Interviewer: The target is a bacterial HepT-like domain-containing protein.

Target sequence: MDTGRLEILKIDIKRQLEVIQNIYDKIQQRCQNYQNNEERMESLAYQLHNLYCAFEDLMVIVANNFENQIYESPDWHIRLLKRMTEDITNIRPSLFSDECYPLLDELRSFRHWFRHAYSYQIDQEKLGIVLRKSLKLNELYKNDVQRFMDLLCQK

Starting minibinder: MSERQRRVLRRAEREIRRIIRSGDDGERIARRKLQRIWEYLLRNFDDEDAAKVMYYARRLMRKALQ

Folding the sequences together gives this model.
């Protein structure tokens, strides 16, 4: 692997982790006061949707360095996430663990729902489930990304 | 909110209200038009402005699908 390419990748990853953490800060500000308030529920929902957008951007950064044609099919969002849980022999280790996968998949599903406007109402109970899974993900994903970067530096 | 963003919101509002008033669109056509408006709003607003705008738009779009 090209040393210059690896260094640029690490910089891009680090910058994207900062974006993710800034969104988590906004989620933390909203996590205690959304119940029974439609406007506050929308504010939290927007940030949870934005959170998955930022995780997907991280996955795209990694994919662009190791893979071609990310957008080859209509289900590329699902396939991208699944591929990031796989070691690809002689190319790259997995980005995310099997423990992170179901948490990320819940966020992906929520982002999809949020982007399709024909859904009329945010369900408070569903929003709470997505929130709790996003907070669990915050406990796990940084270790996964650090492991990924450590493995890339091995020869 | 910037003056440009206010114009974006007013345009989106007019288009949603047009869908409400027409009543002749089939559900699939109306949903496709609303989806384009939703995406238009999302790319023109971010952070706290986006949440308020999307809250308002969601409420208005529900009327268009009734």
């Amino acid at each position: 692997m090209d040393t210059g390419r690896l260094e640029i990748l690490k910089i891009d990853i680090k910058r994207q982790l900062e974006v993710i953490q800034n969104i988590y800060d906004k989620i933390q500000q909203r996590c205690q006061n959304y119940q029974n308030n439609e406007e506050r529920m929308e504010s939290l929902a927007y940030q949870l949707h934005n959170l998955y957008c930022a995780f997907e951007d991280l996955m795209v950064i990694v994919a662009n360095n190791f893979e071609n044609q990310i957008y080859e099919s209509p289900d590329w969002h699902i396939r991208l996430l699944k591929r990031m849980t796989e070691d690809i022999t002689n190319i790259r280790p997995s980005l995310f663990s099997d423990e992170c996968y179901p948490l990320l998949d819940e966020l992906r599903s929520f982002r999809h729902w949020f982007r399709h406007a024909y859904s009329y109402q945010i369900d408070q109970e569903k929003l709470g489930i997505v929130l709790r899974k996003s907070l669990k993900l915050n406990e796990l994903y940084k270790n996964d990304v650090q492991r990924f970067m450590d493995l890339l530096c091995q020869k | 909110m910037s003056e440009r963003q206010r114009r974006v919101l007013r345009r989106a509002e007019r288009e949603i209200r047009r869908i409400i008033r027409s009543g002749d669109d089939g559900e699939r056509i109306a949903r496709r038009k609303l989806q384009r408006i939703w995406e238009y709003l999302l790319r023109n607003f971010d952070d706290e402005d986006a949440a308020k705008v999307m809250y308002y738009a969601r409420r208005l779009m529900r009327k268009a699908l009734q």

Designer: All structures and binding effects here are computed predictions, not measurements.

Interviewer: In the binder, Leu42 packs against target Tyr46 and Arg115, and Arg58 forms a salt bridge with target Glu42. Would L42M/R58T help or hurt the predicted interaction?

Designer: Hurt, badly. No reliable binding pose emerges. Threonine cannot replace the salt bridge, and methionine may fit less well, but either mutation could be responsible.

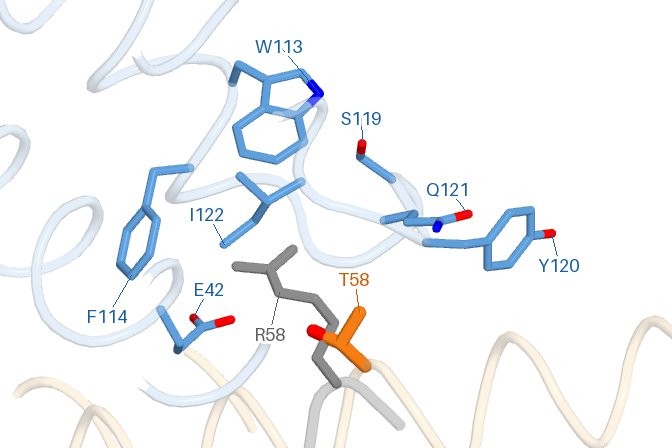
R58T, overlaid on the earlier pose near target Glu42 and Tyr120, with the old side chain gray, the new one orange and target residues blue. Dashes in these pictures mark polar contacts in a single prediction; only those that persist from model to model count as bonds in the text.

Interviewer: Binder Ala51 rests against target Ser43. Up, down or flat: predicted binding after A51G?

Designer: Up, and this becomes the running best. Gly51 only grazes the target, but binder Asp47 gains contacts with target Lys26 and Gln47, and binder Leu42 a backbone hydrogen bond to target Tyr46. Removing the methyl may let the helix settle more favorably.

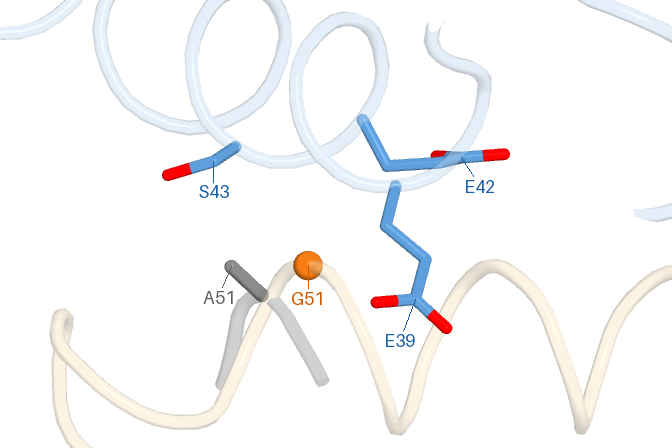
A51G beside target Glu39, Glu42 and Ser43.

Interviewer: Binder Leu42 now lies against target Tyr46 and Phe114. Is the L42E variant predicted to outperform the running best?

Designer: No, it underperforms by far, with no dependable pose. Burying a carboxylate against two aromatic rings is probably too costly.

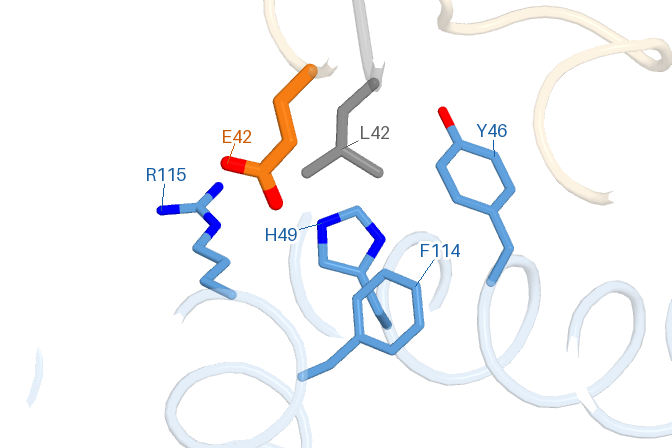
L42E near target Tyr46, Phe114 and Arg115.

Interviewer: Binder Asp47 pairs with target Lys26 and hydrogen-bonds to target Arg30 and Gln47, while binder Arg62 touches target Ser119. With D47N/R62S, is modelled binding tightened or loosened?

Designer: Greatly loosened, by the look of it. Asn47 holds no steady contact, and Ser62 scarcely reaches the target. Losing the charge that attracts the lysine is a plausible cause, though the shorter serine may contribute.

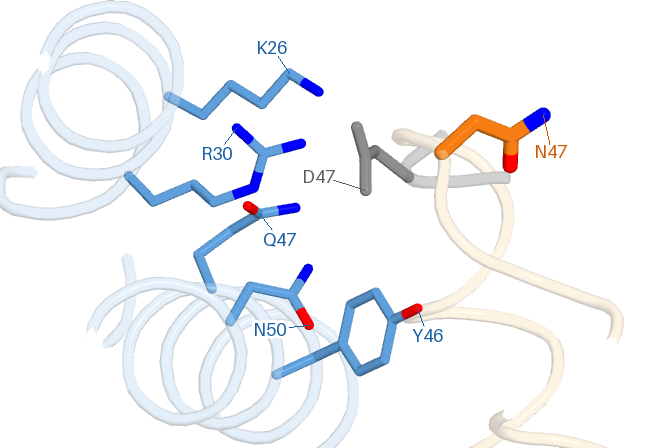
D47N near target Lys26, Arg30 and Gln47.

Interviewer: Binder Leu34 and Gln35 both contact target Tyr118. The glutamine also touches target His116 and hydrogen-bonds to the backbone of target Arg115. Would L34V/Q35I help or hurt?

Designer: It is predicted to hurt severely, leaving the pose uncertain. Isoleucine cannot make that side-chain hydrogen bond, and both replacements are beta-branched, which helices tend to disfavor. Their effects can't be separated.

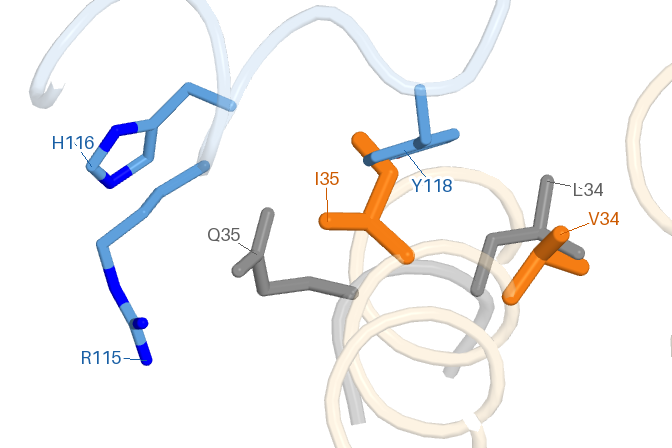
L34V/Q35I, overlaid on the earlier pose beside target Arg115, His116 and Tyr118.

Interviewer: Besides pairing with target Glu42, binder Arg58 packs against target Tyr118 and Tyr120 and hydrogen-bonds to the backbone of target Ala117 and Tyr120. Is predicted binding up, down or flat after R58L?

Designer: Far down, with no convincing pose. Arginine seems to tie the target's helix and loop together through its charge and hydrogen bonds. Leucine offers neither, and nor does the earlier threonine.

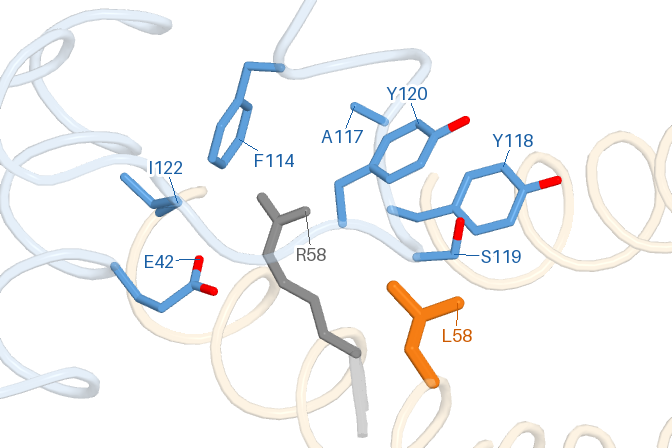
R58L, overlaid on the earlier pose near target Glu42, Ala117 and Tyr120.

Interviewer: Binder Glu39 only brushes target Arg115, and binder Leu42 sits against target Tyr46 and Phe114. Does E39D/L42M outperform the running best?

Designer: No, it is predicted to fall far short. Asp39 has no stable contact. Met42 keeps the backbone hydrogen bond to target Tyr46 but packs against target Phe114 and Arg115, leaving the tyrosine. I suspect the methionine, since position 39 offers so little contact to lose.

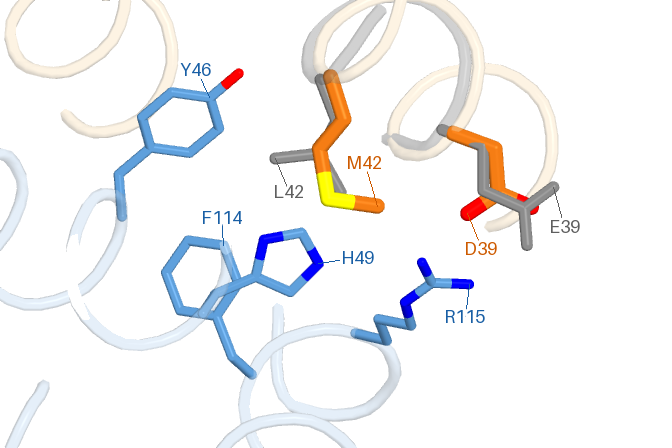
E39D/L42M near target Tyr46, Phe114 and Arg115.

Interviewer: Binder Trp38 hydrogen-bonds to the backbone of target Phe114 and packs against that residue, Arg115 and Tyr118. Binder Ala50 touches target Tyr46. Does W38I/A50M tighten or loosen binding?

Designer: It loosens it sharply in the prediction. Met50 still touches the tyrosine, but Ile38 hardly meets the target, and binder Gln35 and Leu42 lose hydrogen bonds. Removing the broad indole ring and its NH donor probably matters, although methionine may add harm.

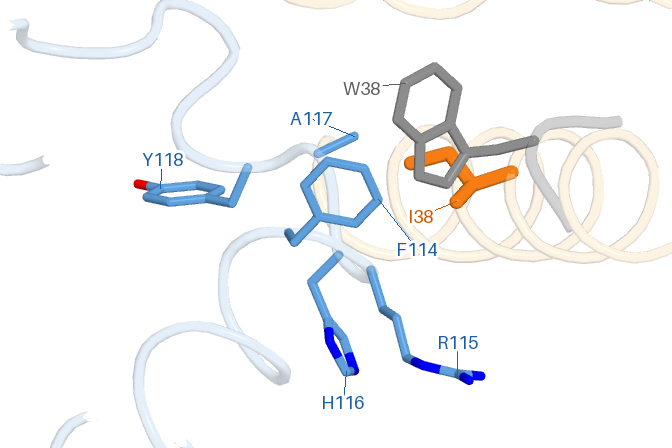
W38I beside target Phe114, Arg115 and Tyr118.

Interviewer: Phe45, in a binder loop, skims target Tyr46. Binder Tyr55 packs against target Glu38 and Glu39, hydrogen-bonding to the former. Would F45L/Y55A help or hurt?

Designer: Help, by a large predicted margin, so both carry forward. Leu45 packs against the tyrosine, and Ala55 still contacts both glutamates despite losing the hydrogen bond. Smaller side chains may seat the binder better, but neither earns the credit alone.

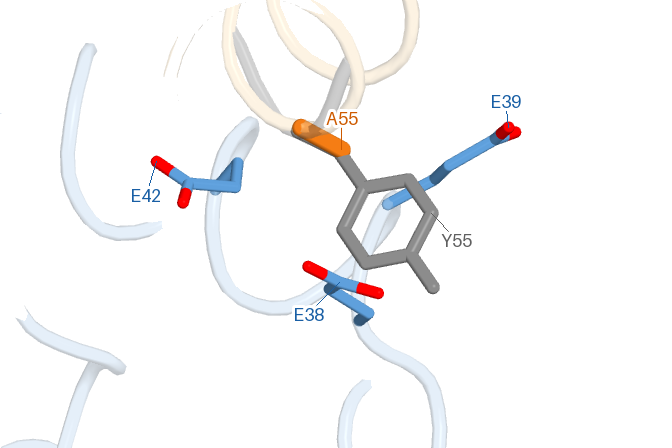
Y55A beside target Glu38, Glu39 and Glu42.

Interviewer: Binder Leu34 leans on target Tyr118, and binder Leu45 on target Tyr46. Up, down or flat after L34I/L45F?

Designer: Predicted binding drops steeply, and the pose becomes unreliable. Restoring phenylalanine may undo part of the previous gain, while isoleucine, like valine before it, may be the wrong shape at 34.

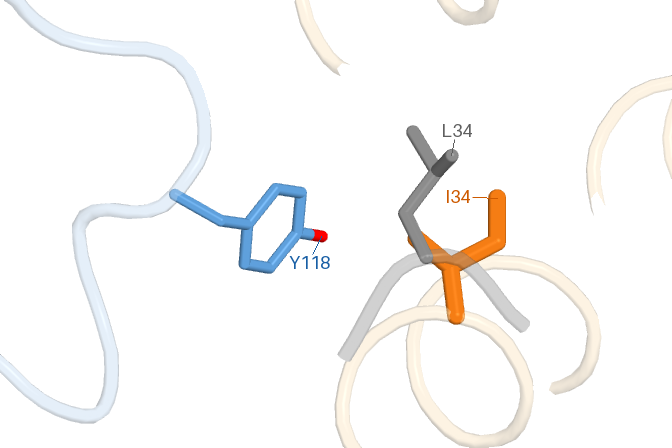
L34I beside target Tyr118.

Interviewer: Binder Arg31 makes a backbone hydrogen bond with target Tyr118. Is R31N expected to outperform the running best?

Designer: No, it underperforms heavily and yields no trustworthy pose. A backbone bond alone doesn't explain that. Asparagine's weaker preference for helices might disturb this stretch.

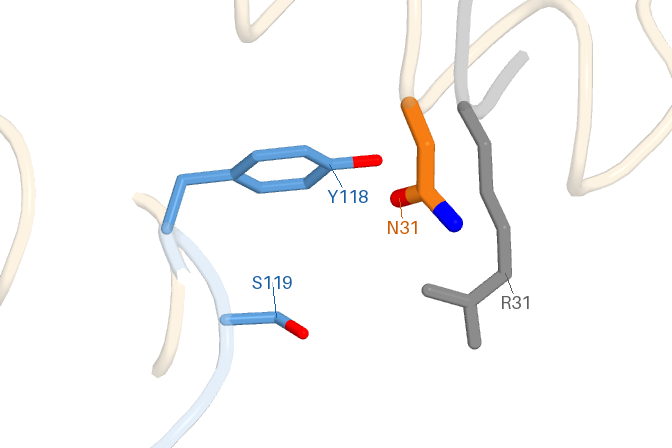
R31N, overlaid on the earlier pose near target Tyr118 and Ser119.

Interviewer: Binder Leu34 contacts target Tyr118, while binder Leu65 barely reaches target Tyr118 and Ser119. With L34P/L65Q, is modelled binding tightened or loosened?

Designer: Loosened, by the look of it. Pro34 still meets the tyrosine and Gln65 packs against the serine, but binder Arg31 and Arg58 lose contacts with that tyrosine. Proline may distort the helix. The contacts don't explain why this variant suffers less than those with valine or isoleucine at 34.

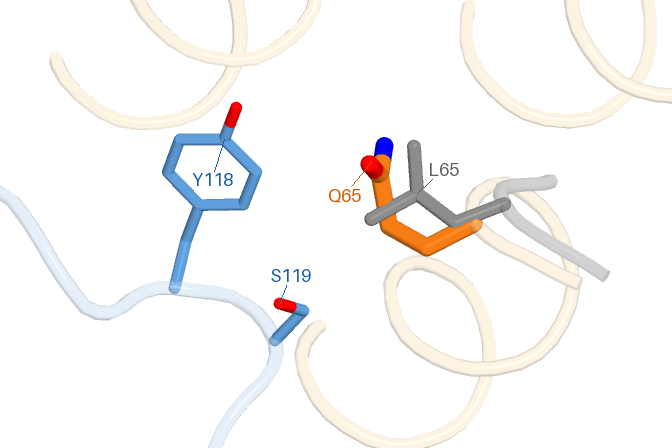
L65Q near target Tyr118 and Ser119.

Interviewer: Binder Glu39 currently has no steady target contact. Would E39D alone help or hurt?

Designer: Neither, really, in the prediction, so the glutamate stays. Asp39 just grazes target Arg115. That points further toward methionine as the problem in E39D/L42M, although the background differs.

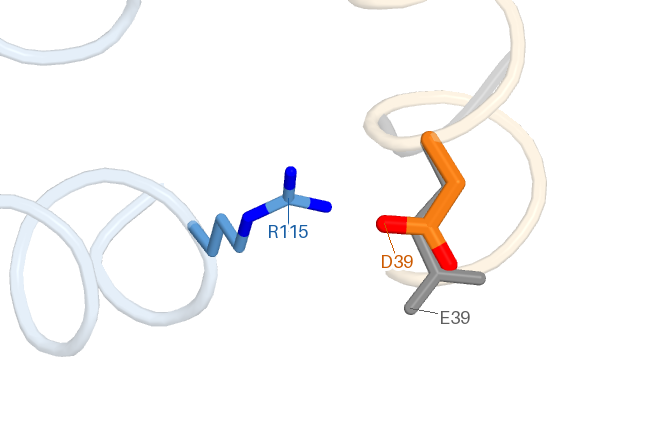
E39D near target Arg115.

Interviewer: Binder Arg43 also lacks a lasting contact. Up, down or flat: predicted binding after R43D?

Designer: Flat, and it isn't kept. Asp43 forms a salt bridge with target Arg115, while binder Arg58 stops packing against target Tyr118. These may cancel, or the new pair may gain little over contact with water.

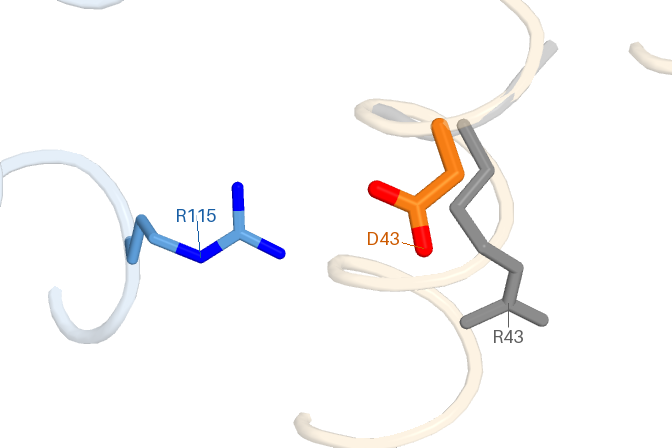
R43D beside target Arg115.

Interviewer: Binder Met54 packs against target Glu42, Tyr46 and Phe114, and binder Arg43 remains unengaged. Does R43D/M54L outperform the running best?

Designer: Yes, it is predicted to, and both carry forward. The salt bridge to target Arg115 appears again, Leu54 keeps methionine's partners, and binder Leu45 gains a backbone hydrogen bond to target Tyr46. Since R43D alone is flat, leucine probably makes the difference, perhaps by filling the aromatic patch with a less flexible side chain.

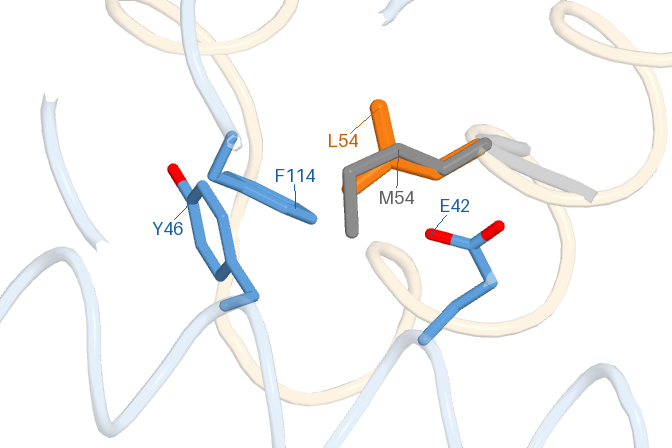
M54L against target Glu42, Tyr46 and Phe114.

Interviewer: Binder Ala50 touches target Tyr46, and binder Arg59 forms a salt bridge with target Glu38. Does A50M/R59L tighten or loosen predicted binding?

Designer: It appears to loosen it. Met50 keeps the tyrosine contact, but Leu59 disengages, and binder Asp47 loses its links to target Lys26 and Gln47. The missing arginine charge could explain it, as could crowding by methionine.

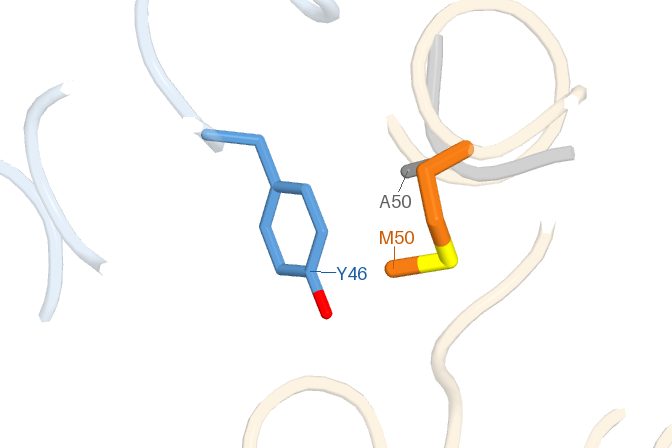
A50M beside target Tyr46.

Interviewer: Binder Leu45 has that backbone hydrogen bond to target Tyr46, and binder Met61 packs against target Tyr118. Would L45K/M61R help or hurt?

Designer: Hurt, and greatly, the prediction says. Arg61 touches target Tyr118 and Ser119, but Lys45 makes no steady contact, and binder Asp47 loses its hydrogen bond to target Gln47. Lysine may unsettle the binder loop, though either added charge could be at fault.

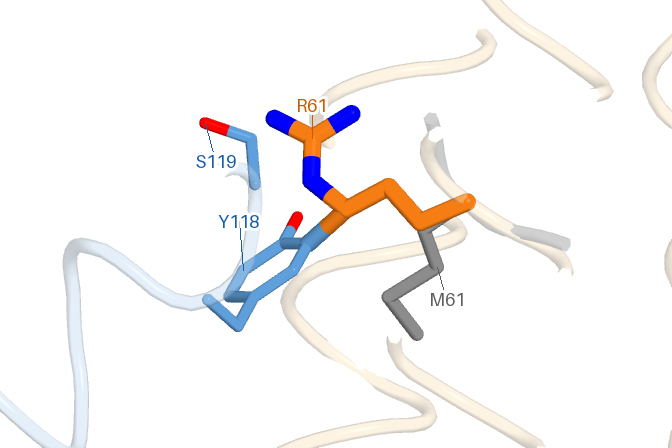
M61R near target Tyr118 and Ser119.

Interviewer: Which design comes out best overall?

Designer: The one carrying R43D/F45L/A51G/M54L/Y55A. It has a confidently modelled interface and is predicted to bind far better than the starting design.

Its sequence: MSERQRRVLRRAEREIRRIIRSGDDGERIARRKLQRIWEYLLDNLDDEDAGKVLAYARRLMRKALQ

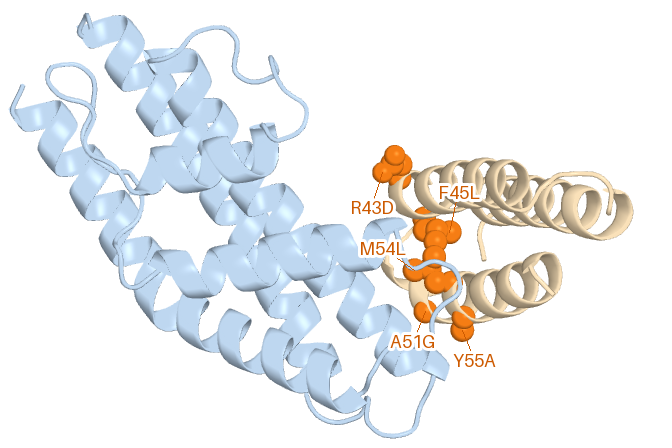
The final complex, with the target pale blue, the binder pale orange and side chains that differ from the start as orange spheres.

Interviewer: What does this target want from a binder?

Designer: The predictions favor nonpolar packing around target Tyr46 and Phe114, with leucines at binder positions 42, 45 and 54 and alanine at 50. Along the target stretch from Phe114 to Tyr118, they favor binder Trp38 and Gln35, which hydrogen-bond to its backbone, supported by binder Arg31, Leu34 and Met61.

They also favor complementary charges: binder Arg58 for target Glu42 and the nearby loop, binder Arg59 for target Glu38, and binder Asp47 for target Lys26. Facing target Glu38, Glu39 and Ser43, they favor small binder residues, Gly51 and Ala55. Binder positions 39 and 43 look tolerant of the changes tried.

The clearest things to avoid are an acid at binder position 42 and replacing binder Arg58 or Arg31. Methionine at 42 or 50 and branched or proline replacements at 34 also look unfavorable, although that evidence, like the support for several favored residues, comes from paired mutations.